# Mutating a nanobody against a GIY-YIG nuclease family protein

The target is a GIY-YIG nuclease family protein from the Terrabacteria group.

Target sequence: MTEEAYTYIVRCADGSYYTGWSTDPERRLAAHNSGRGAAYTRARRPVRLVYVERLPTRSAAMRREQSIKRLSRRGKQRLIRAARDAQRGDDAKGG

Starting nanobody, numbered sequentially along the chain: QVQLVESGGGLVQPGRSLRLSCAASGYSPDILLAAWYRQAPGKQRELVASIINTGSTSYADSVKGRFTISRDNGKNTVYLQMNSLKPEDTAVYYCNVNVGNYWGQGTQVTVSS

This is the structural model for those sequences.
């Protein structure tokens, strides 16, 4: 059985970051914006996705989520930027 | 500011195919997650398909095996290939990126004899 999971960061309306994990990020993120997500994001809607990472298991995604939560705001910003730069490099080469 | 423009809809007979396009223009973010939604008259907007930047896809049960979501690498364009269309697929189709707050006008798909 596939147990793919994702760790993600959203940027909230106040500019803060929220880290979570899910096996279905589209549905989870929609829940955040509808007010059916976490209390933190409900008070800071709308949120938008700024980082997503695929992990091979739910346990790996949960561990990664905790690791990312421990980062400072600047640490999260560096992670987001590095992932974006890597994606832009891959997209250019993949064309 | 992101603008989303859906296109490719039309009136077709059951069993035919359509290919929808979604172009993100203006000040466009990197696409991490894209989705197609649809809304039929009198119904709530429903998620039809989604794709994550790693290529993983997800589909509503009602369209599995018939619809395929895809994106251009390095481009701000997302597609929905709709095969074996049925009357119940009739709806306005909308795209969304990164679960954002911006929605375009959508593109109408009508499947009727």
């Amino acid at each position: 059985m596939t147990e793919e999971a994702y760790t993600y960061i959203v940027r909230c309306a106040d500019g803060s970051y929220y880290t979570g994990w899910s096996t279905d990020p589209e549905r989870r993120l929609a829940a955040h914006n509808s007010g059916r997500g976490a209390a933190y994001t409900r008070a800071r809607r709308p949120v938008r996705l700024v980082y997503v990472e695929r992990l091979p298991t739910r346990s790996a995604a949960m561990r990664r989520e905790q690791s990312i939560k421990r980062l400072s705001r600047r640490g999260k910003q560096r992670l987001i930027r590095a992932a974006r730069d890597a994606q832009r490099g891959d997209d250019a080469k993949g064309g | 500011q992101v603008q989303l423009v859906e296109s490719g809809g039309g009136l077709v007979q059951p069993g035919r195919s359509l290919r929808l396009s979604c172009a993100a223009s203006g000040y466009s973010p990197d696409i991490l997650l894209a989705a197609w939604y649809r809304q039929a008259p009198g119904k709530q907007r429903e998620l039809v398909a989604s794709i994550i930047n790693t290529g993983s896809t997800s589909y509503a049960d009602s369209v599995k095996g018939r619809f395929t979501i895809s994106r251009d690498n390095g481009k701000n364009t997302v597609y929905l290939q709709m095969n074996s269309l049925k009357p119940e697929d009739t709806a306005v189709y909308y795209c969304n990126v990164n679960v954002g707050n911006y929605w375009g006008q959508g593109t109408q798909v009508t499947v009727s004899s």

All structures and outcomes here are computed predictions, plausible but untested by experiment.

1. The first design combines Asp30→Pro in the nanobody's CDR1 with Asn98→Asp in CDR3. Asp30 touches target Arg84 and forms a salt bridge with Arg88, while Asn98 pairs backbones with target Leu49. Predicted binding is far stronger, and this becomes the working design. Pro30 rests against target Arg84, Gln87 and Arg88, and Asp98 keeps the backbone pairing. Binder Ser28 and Ser56 gain hydrogen bonds to target Arg88 and Glu4, respectively, although binder Arg71 loses its salt bridge to Asp91. Proline may stiffen CDR1 in a suitable shape, but neither mutation is tested alone.

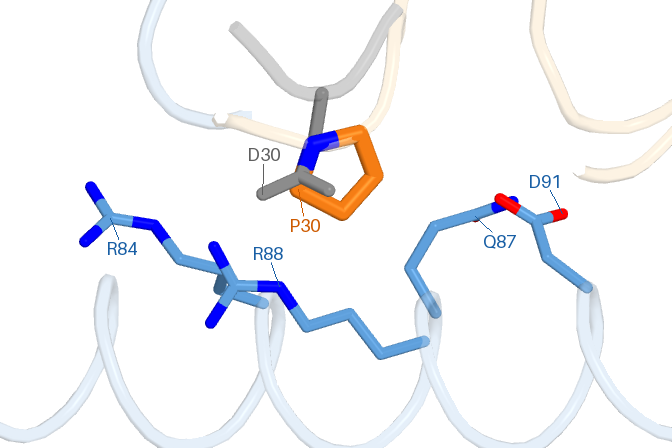
Asp30→Pro, with the old side chain gray, the new one orange and target Arg84, Gln87, Arg88 and Asp91 blue. Here and below, any dashes link polar atoms that lie close in one sampled model; the text counts only contacts that most of the models share.

2. Ala35→Pro changes a residue lying against target Glu26. It underperforms in silico and is dropped. Pro35 still touches Glu26, but the nanobody shifts, and CDR1 loses contacts with target Arg88 and Tyr51. Proline's constrained backbone probably fits poorly here.

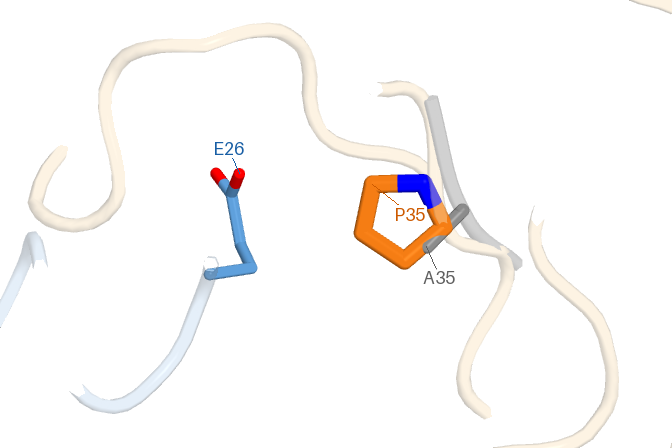
Ala35→Pro beside target Glu26, with the old binder overlaid on the new pose.

3. Val99→Gly removes a CDR3 side chain that touches target Leu29. The predicted effect is positive, and the mutation is kept. Gly99 retains the backbone hydrogen bond to target Asn33 and adds nothing new, so the contacts do not explain the gain. Perhaps glycine relieves strain in the loop.

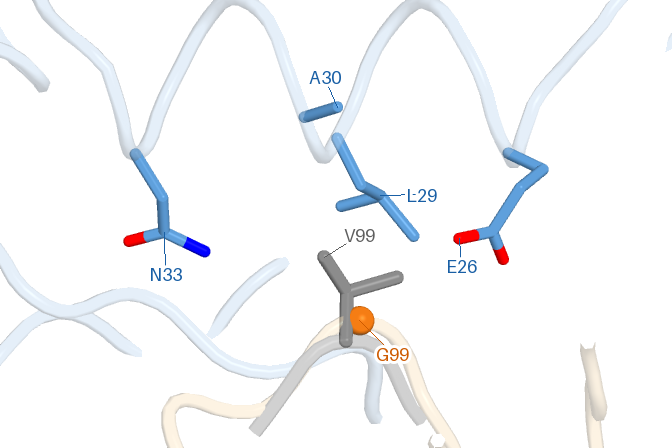
Val99→Gly with target Glu26, Leu29, Ala30 and Asn33.

4. Ala35→Lys and Tyr102→Trp replace residues touching target Glu26 and Arg48, respectively. The calculation strongly disfavors the pair, and neither is kept. Lys35 forms a salt bridge with Glu26, but Trp102 finds no stable partner, and the shifted nanobody loses several CDR1 contacts. Added bulk at either site may outweigh the charge pairing.

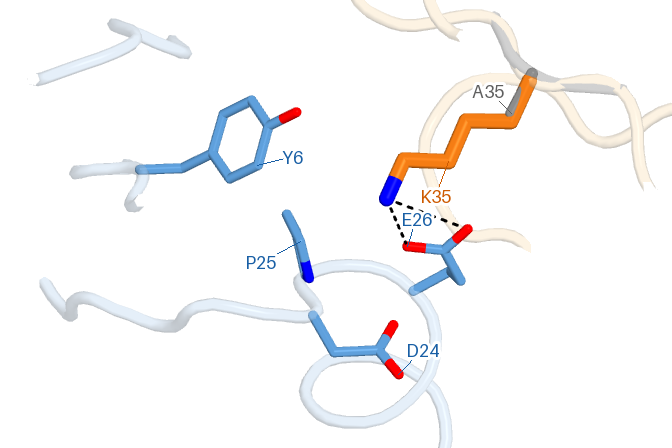
Ala35→Lys near target Tyr6, Asp24, Pro25 and Glu26, with the old binder overlaid on the new pose.

5. Asn101→Thr alters a CDR3 residue resting on target Pro46. Predicted binding is essentially unchanged, so asparagine stays. Thr101 touches target Asn33 instead, apparently an even trade.

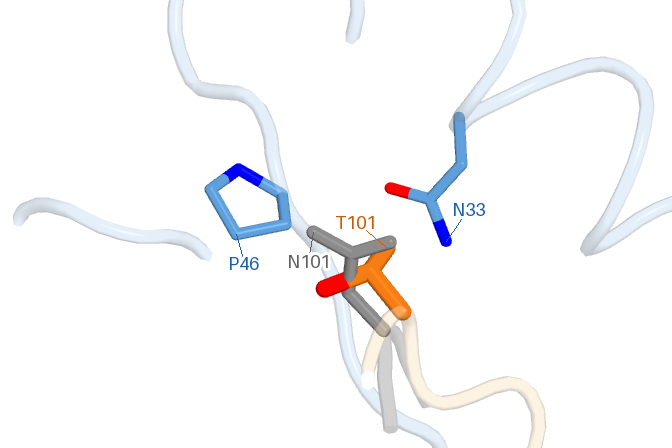
Asn101→Thr with target Asn33 and Pro46.

6. Ile52→Val in CDR2 comes with Gly100→Ser in CDR3. Ile52 touches target Tyr6, Pro25 and Val52, while Gly100 grazes target Val47. This design outperforms the working design in silico and replaces it. The smaller valine gives up only Pro25, and Ser100 settles against target Arg48. That new contact may be the benefit, though the two effects cannot be separated.

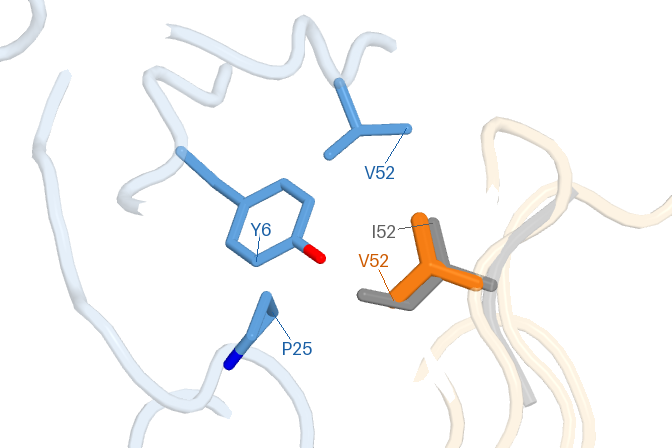
Binder Ile52→Val with target Tyr6, Pro25 and Val52.

7. Ser56→Trp and Gly99→Leu enlarge residues that hydrogen-bond to target Glu4 and Asn33, respectively. They are predicted to impair binding severely and are discarded. The nanobody can no longer be placed reliably, so there are no new contacts to read. Loss of the serine hydroxyl or crowding at either site could be responsible.

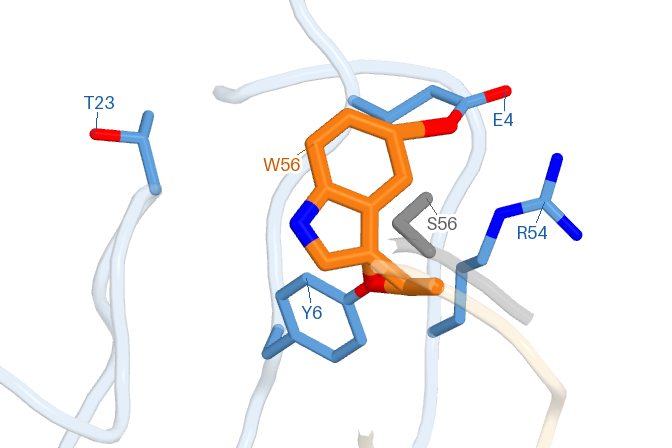
Ser56→Trp with target Glu4, Tyr6, Thr23 and Arg54.

8. Pro30→Gly and Leu32→Val both fall in CDR1. Pro30 lies on the target's Arg84–Arg88 helical segment, and Leu32 on its Leu49–Tyr51 strand. Predicted binding is far weaker, and the working design stands. No dependable pose emerges. Glycine may loosen the loop, and valine may be too short to cover the strand.

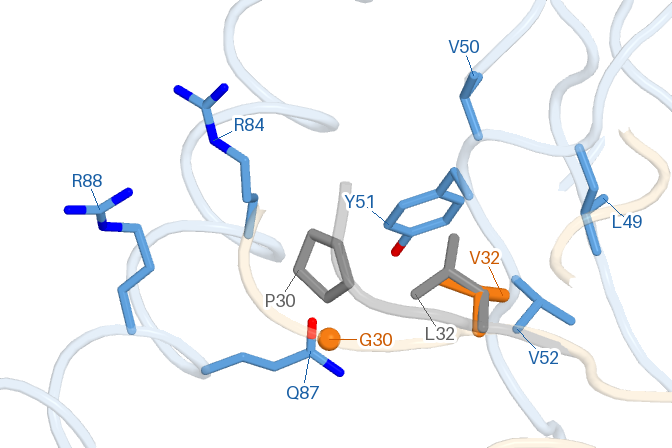
Pro30→Gly and Leu32→Val with target Leu49 through Val52, Arg84, Gln87 and Arg88.

9. Leu33→Asn changes the CDR1 residue touching target Pro25, Glu26 and Leu49. The predicted effect is strongly negative, so leucine stays. This single mutation leaves the complex without a well-defined arrangement. Since the side chains are similar in size, the likely problem is a polar amide on a largely nonpolar patch.

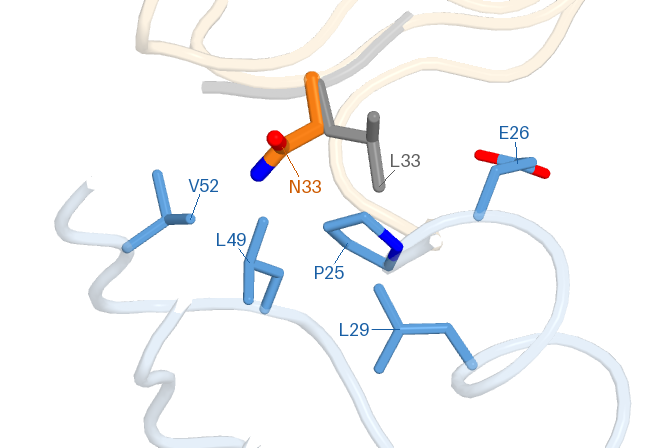
Leu33→Asn overlaid on the earlier pose, with target Pro25, Glu26, Leu29, Leu49 and Val52.

10. Asn53→Asp is paired with Gly99→Phe. Asn53 hydrogen-bonds to target Gln87, and Gly99 to target Asn33. The design underperforms badly in silico and is dropped. Its placement is too uncertain to assign contacts. Phenylalanine may crowd position 99, as leucine may have, but the new charge at 53 could also contribute.

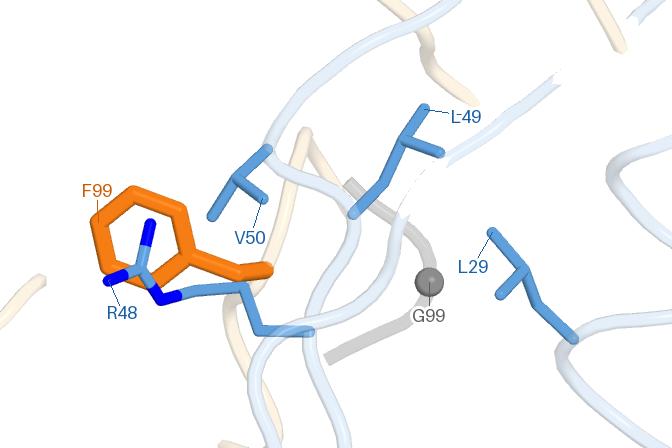
Gly99→Phe overlaid on the earlier pose, with target Leu29, Arg48, Leu49 and Val50.

11. Tyr27→Asp replaces a CDR1 ring that lies against target Arg48. The mutation is heavily disfavored by the calculation and is set aside. Despite its complementary charge, Asp27 makes no lasting contact, and the nanobody moves, taking Pro30 off target Arg84 and Gln87. The arginine probably suits a broad aromatic face, whose reach aspartate lacks.

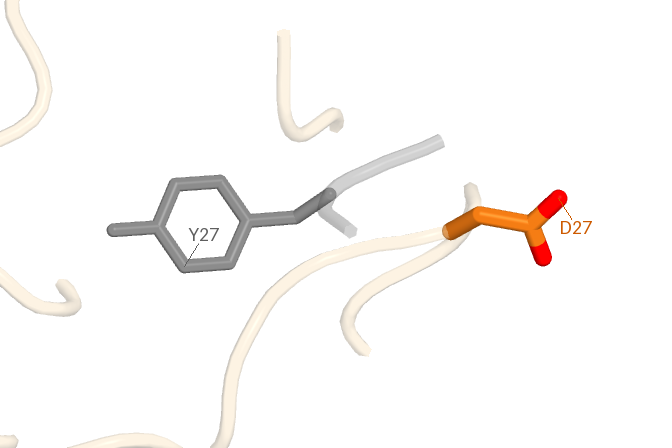
Tyr27→Asp, with the old binder overlaid on the new pose.

12. Leu33→Ile accompanies Gly55→Arg. Leu33 sits on target Pro25, Glu26 and Leu49, while Gly55 just brushes target Arg54. Predicted binding is weaker, and neither is adopted. Ile33 keeps leucine's partners and Arg55 holds none, while binder Ser28 and Asn53 lose their hydrogen bonds to the target helix. Either isoleucine's branching or a positive charge near Arg54 might disturb the fit.

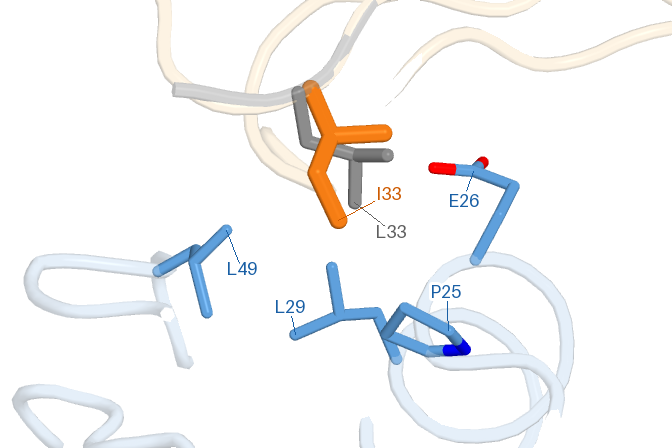
Leu33→Ile with target Pro25, Glu26, Leu29 and Leu49.

13. Thr54→Gln and Ser100→Leu change a residue skimming target Arg54 and one touching target Arg48. The calculation predicts a large loss of binding, so both are discarded. Neither new side chain engages the target steadily, and binder Tyr27, Ser28 and Pro30 lose contacts too. Leucine may be too bulky beside Arg48, though Gln54 could share the blame.

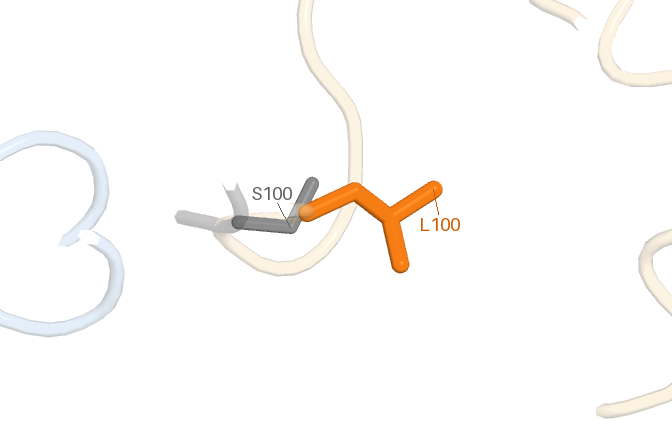
Ser100→Leu, with the old binder overlaid on the new pose.

14. Tyr27→His and Ser28→Thr alter the ring on target Arg48 and its neighbor, which makes a backbone hydrogen bond to target Arg88. The pair greatly underperforms in silico and is not kept. Both positions disengage, and the nanobody shifts so that its Tyr37 hydrogen-bonds to target Asp24 instead of Glu26. Histidine may be too small a substitute, or threonine may distort the loop.

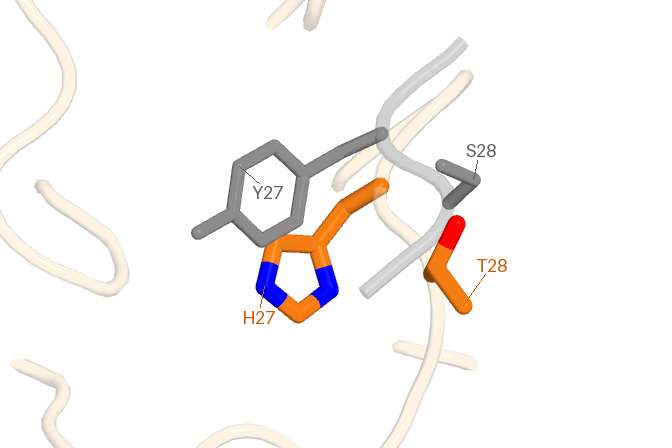
Tyr27→His and Ser28→Thr, with the old binder overlaid on the new pose.

15. Pro30→Asp and Val52→Ile restore two starting residues. Pro30 touches target Arg84, Gln87 and Arg88, and binder Val52 touches target Tyr6 and Val52. The predicted effect is negative, leaving the working design unchanged. Ile52 regains target Pro25, and Asp30 recovers its Arg88 salt bridge but sits near target Asp91. Binder Ser28 loses its hydrogen bond, and Arg71 its Asp91 salt bridge, which had re-formed in the working design. Charge repulsion and a looser loop are plausible causes, though position 52 may contribute.

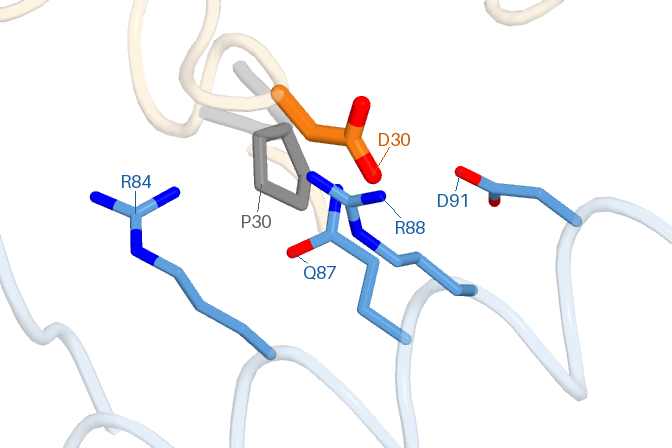
Pro30→Asp with target Arg84, Gln87, Arg88 and Asp91.

16. Pro30→Trp puts a large aromatic where proline meets target Arg84, Gln87 and Arg88. It is predicted to impair binding, and proline stays. Trp30 touches the same residues, but binder Ser28 loses its bond to Arg88. This suggests that loop shape matters more here than side-chain area.

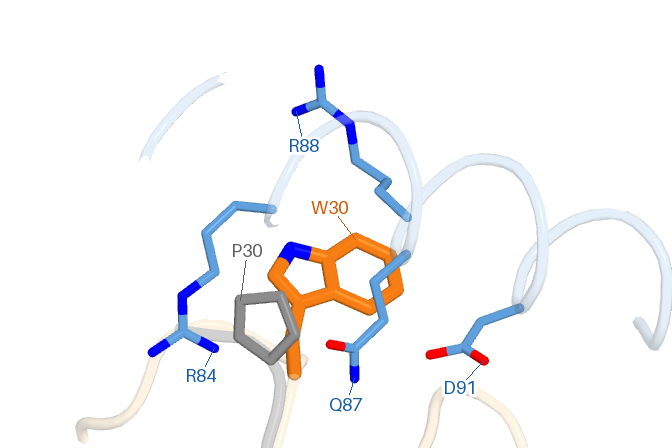
Pro30→Trp with target Arg84, Gln87, Arg88 and Asp91.

The best overall is design 6, carrying Asp30→Pro, Ile52→Val, Asn98→Asp, Val99→Gly and Gly100→Ser. Its interface is confidently modelled, and its predicted binding is far stronger than the starting nanobody's.

Final sequence: QVQLVESGGGLVQPGRSLRLSCAASGYSPPILLAAWYRQAPGKQRELVASIVNTGSTSYADSVKGRFTISRDNGKNTVYLQMNSLKPEDTAVYYCNVDGSNYWGQGTQVTVSS

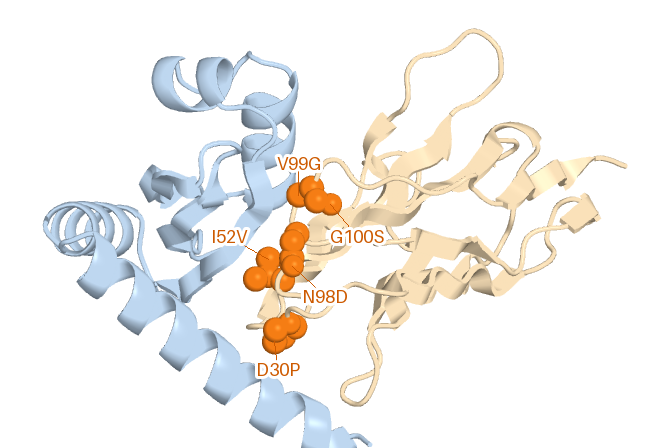
The final complex, with the target pale blue, the binder pale orange and side chains that differ from the start as orange spheres.

Against this target, the predictions favor a CDR1 with tyrosine at 27 on target Arg48, rigid proline at 30 on the Arg84–Arg88 segment, and nonpolar leucines at 32 and 33 around target Leu49. Binder Ser28's backbone hydrogen bond to Arg88 disappears in many disfavored designs.

Elsewhere, they favor small side chains: Ala35 against target Glu26, Val52 against target Tyr6, and Gly99 and Ser100 beside the backbone pairing of binder Asp98 with target Leu49. Binder Tyr37, Asn53, Ser56 and Arg71 supply polar links to target Glu26, Gln87, Glu4 and Asp91, respectively, though none is tested alone.

Single mutations argue against aspartate at 27, tryptophan at 30, asparagine at 33 and proline at 35. Paired mutations warn, less certainly, against bulk at 35, 56, 99 and 100, and against gaining a salt bridge at the expense of CDR1's fit.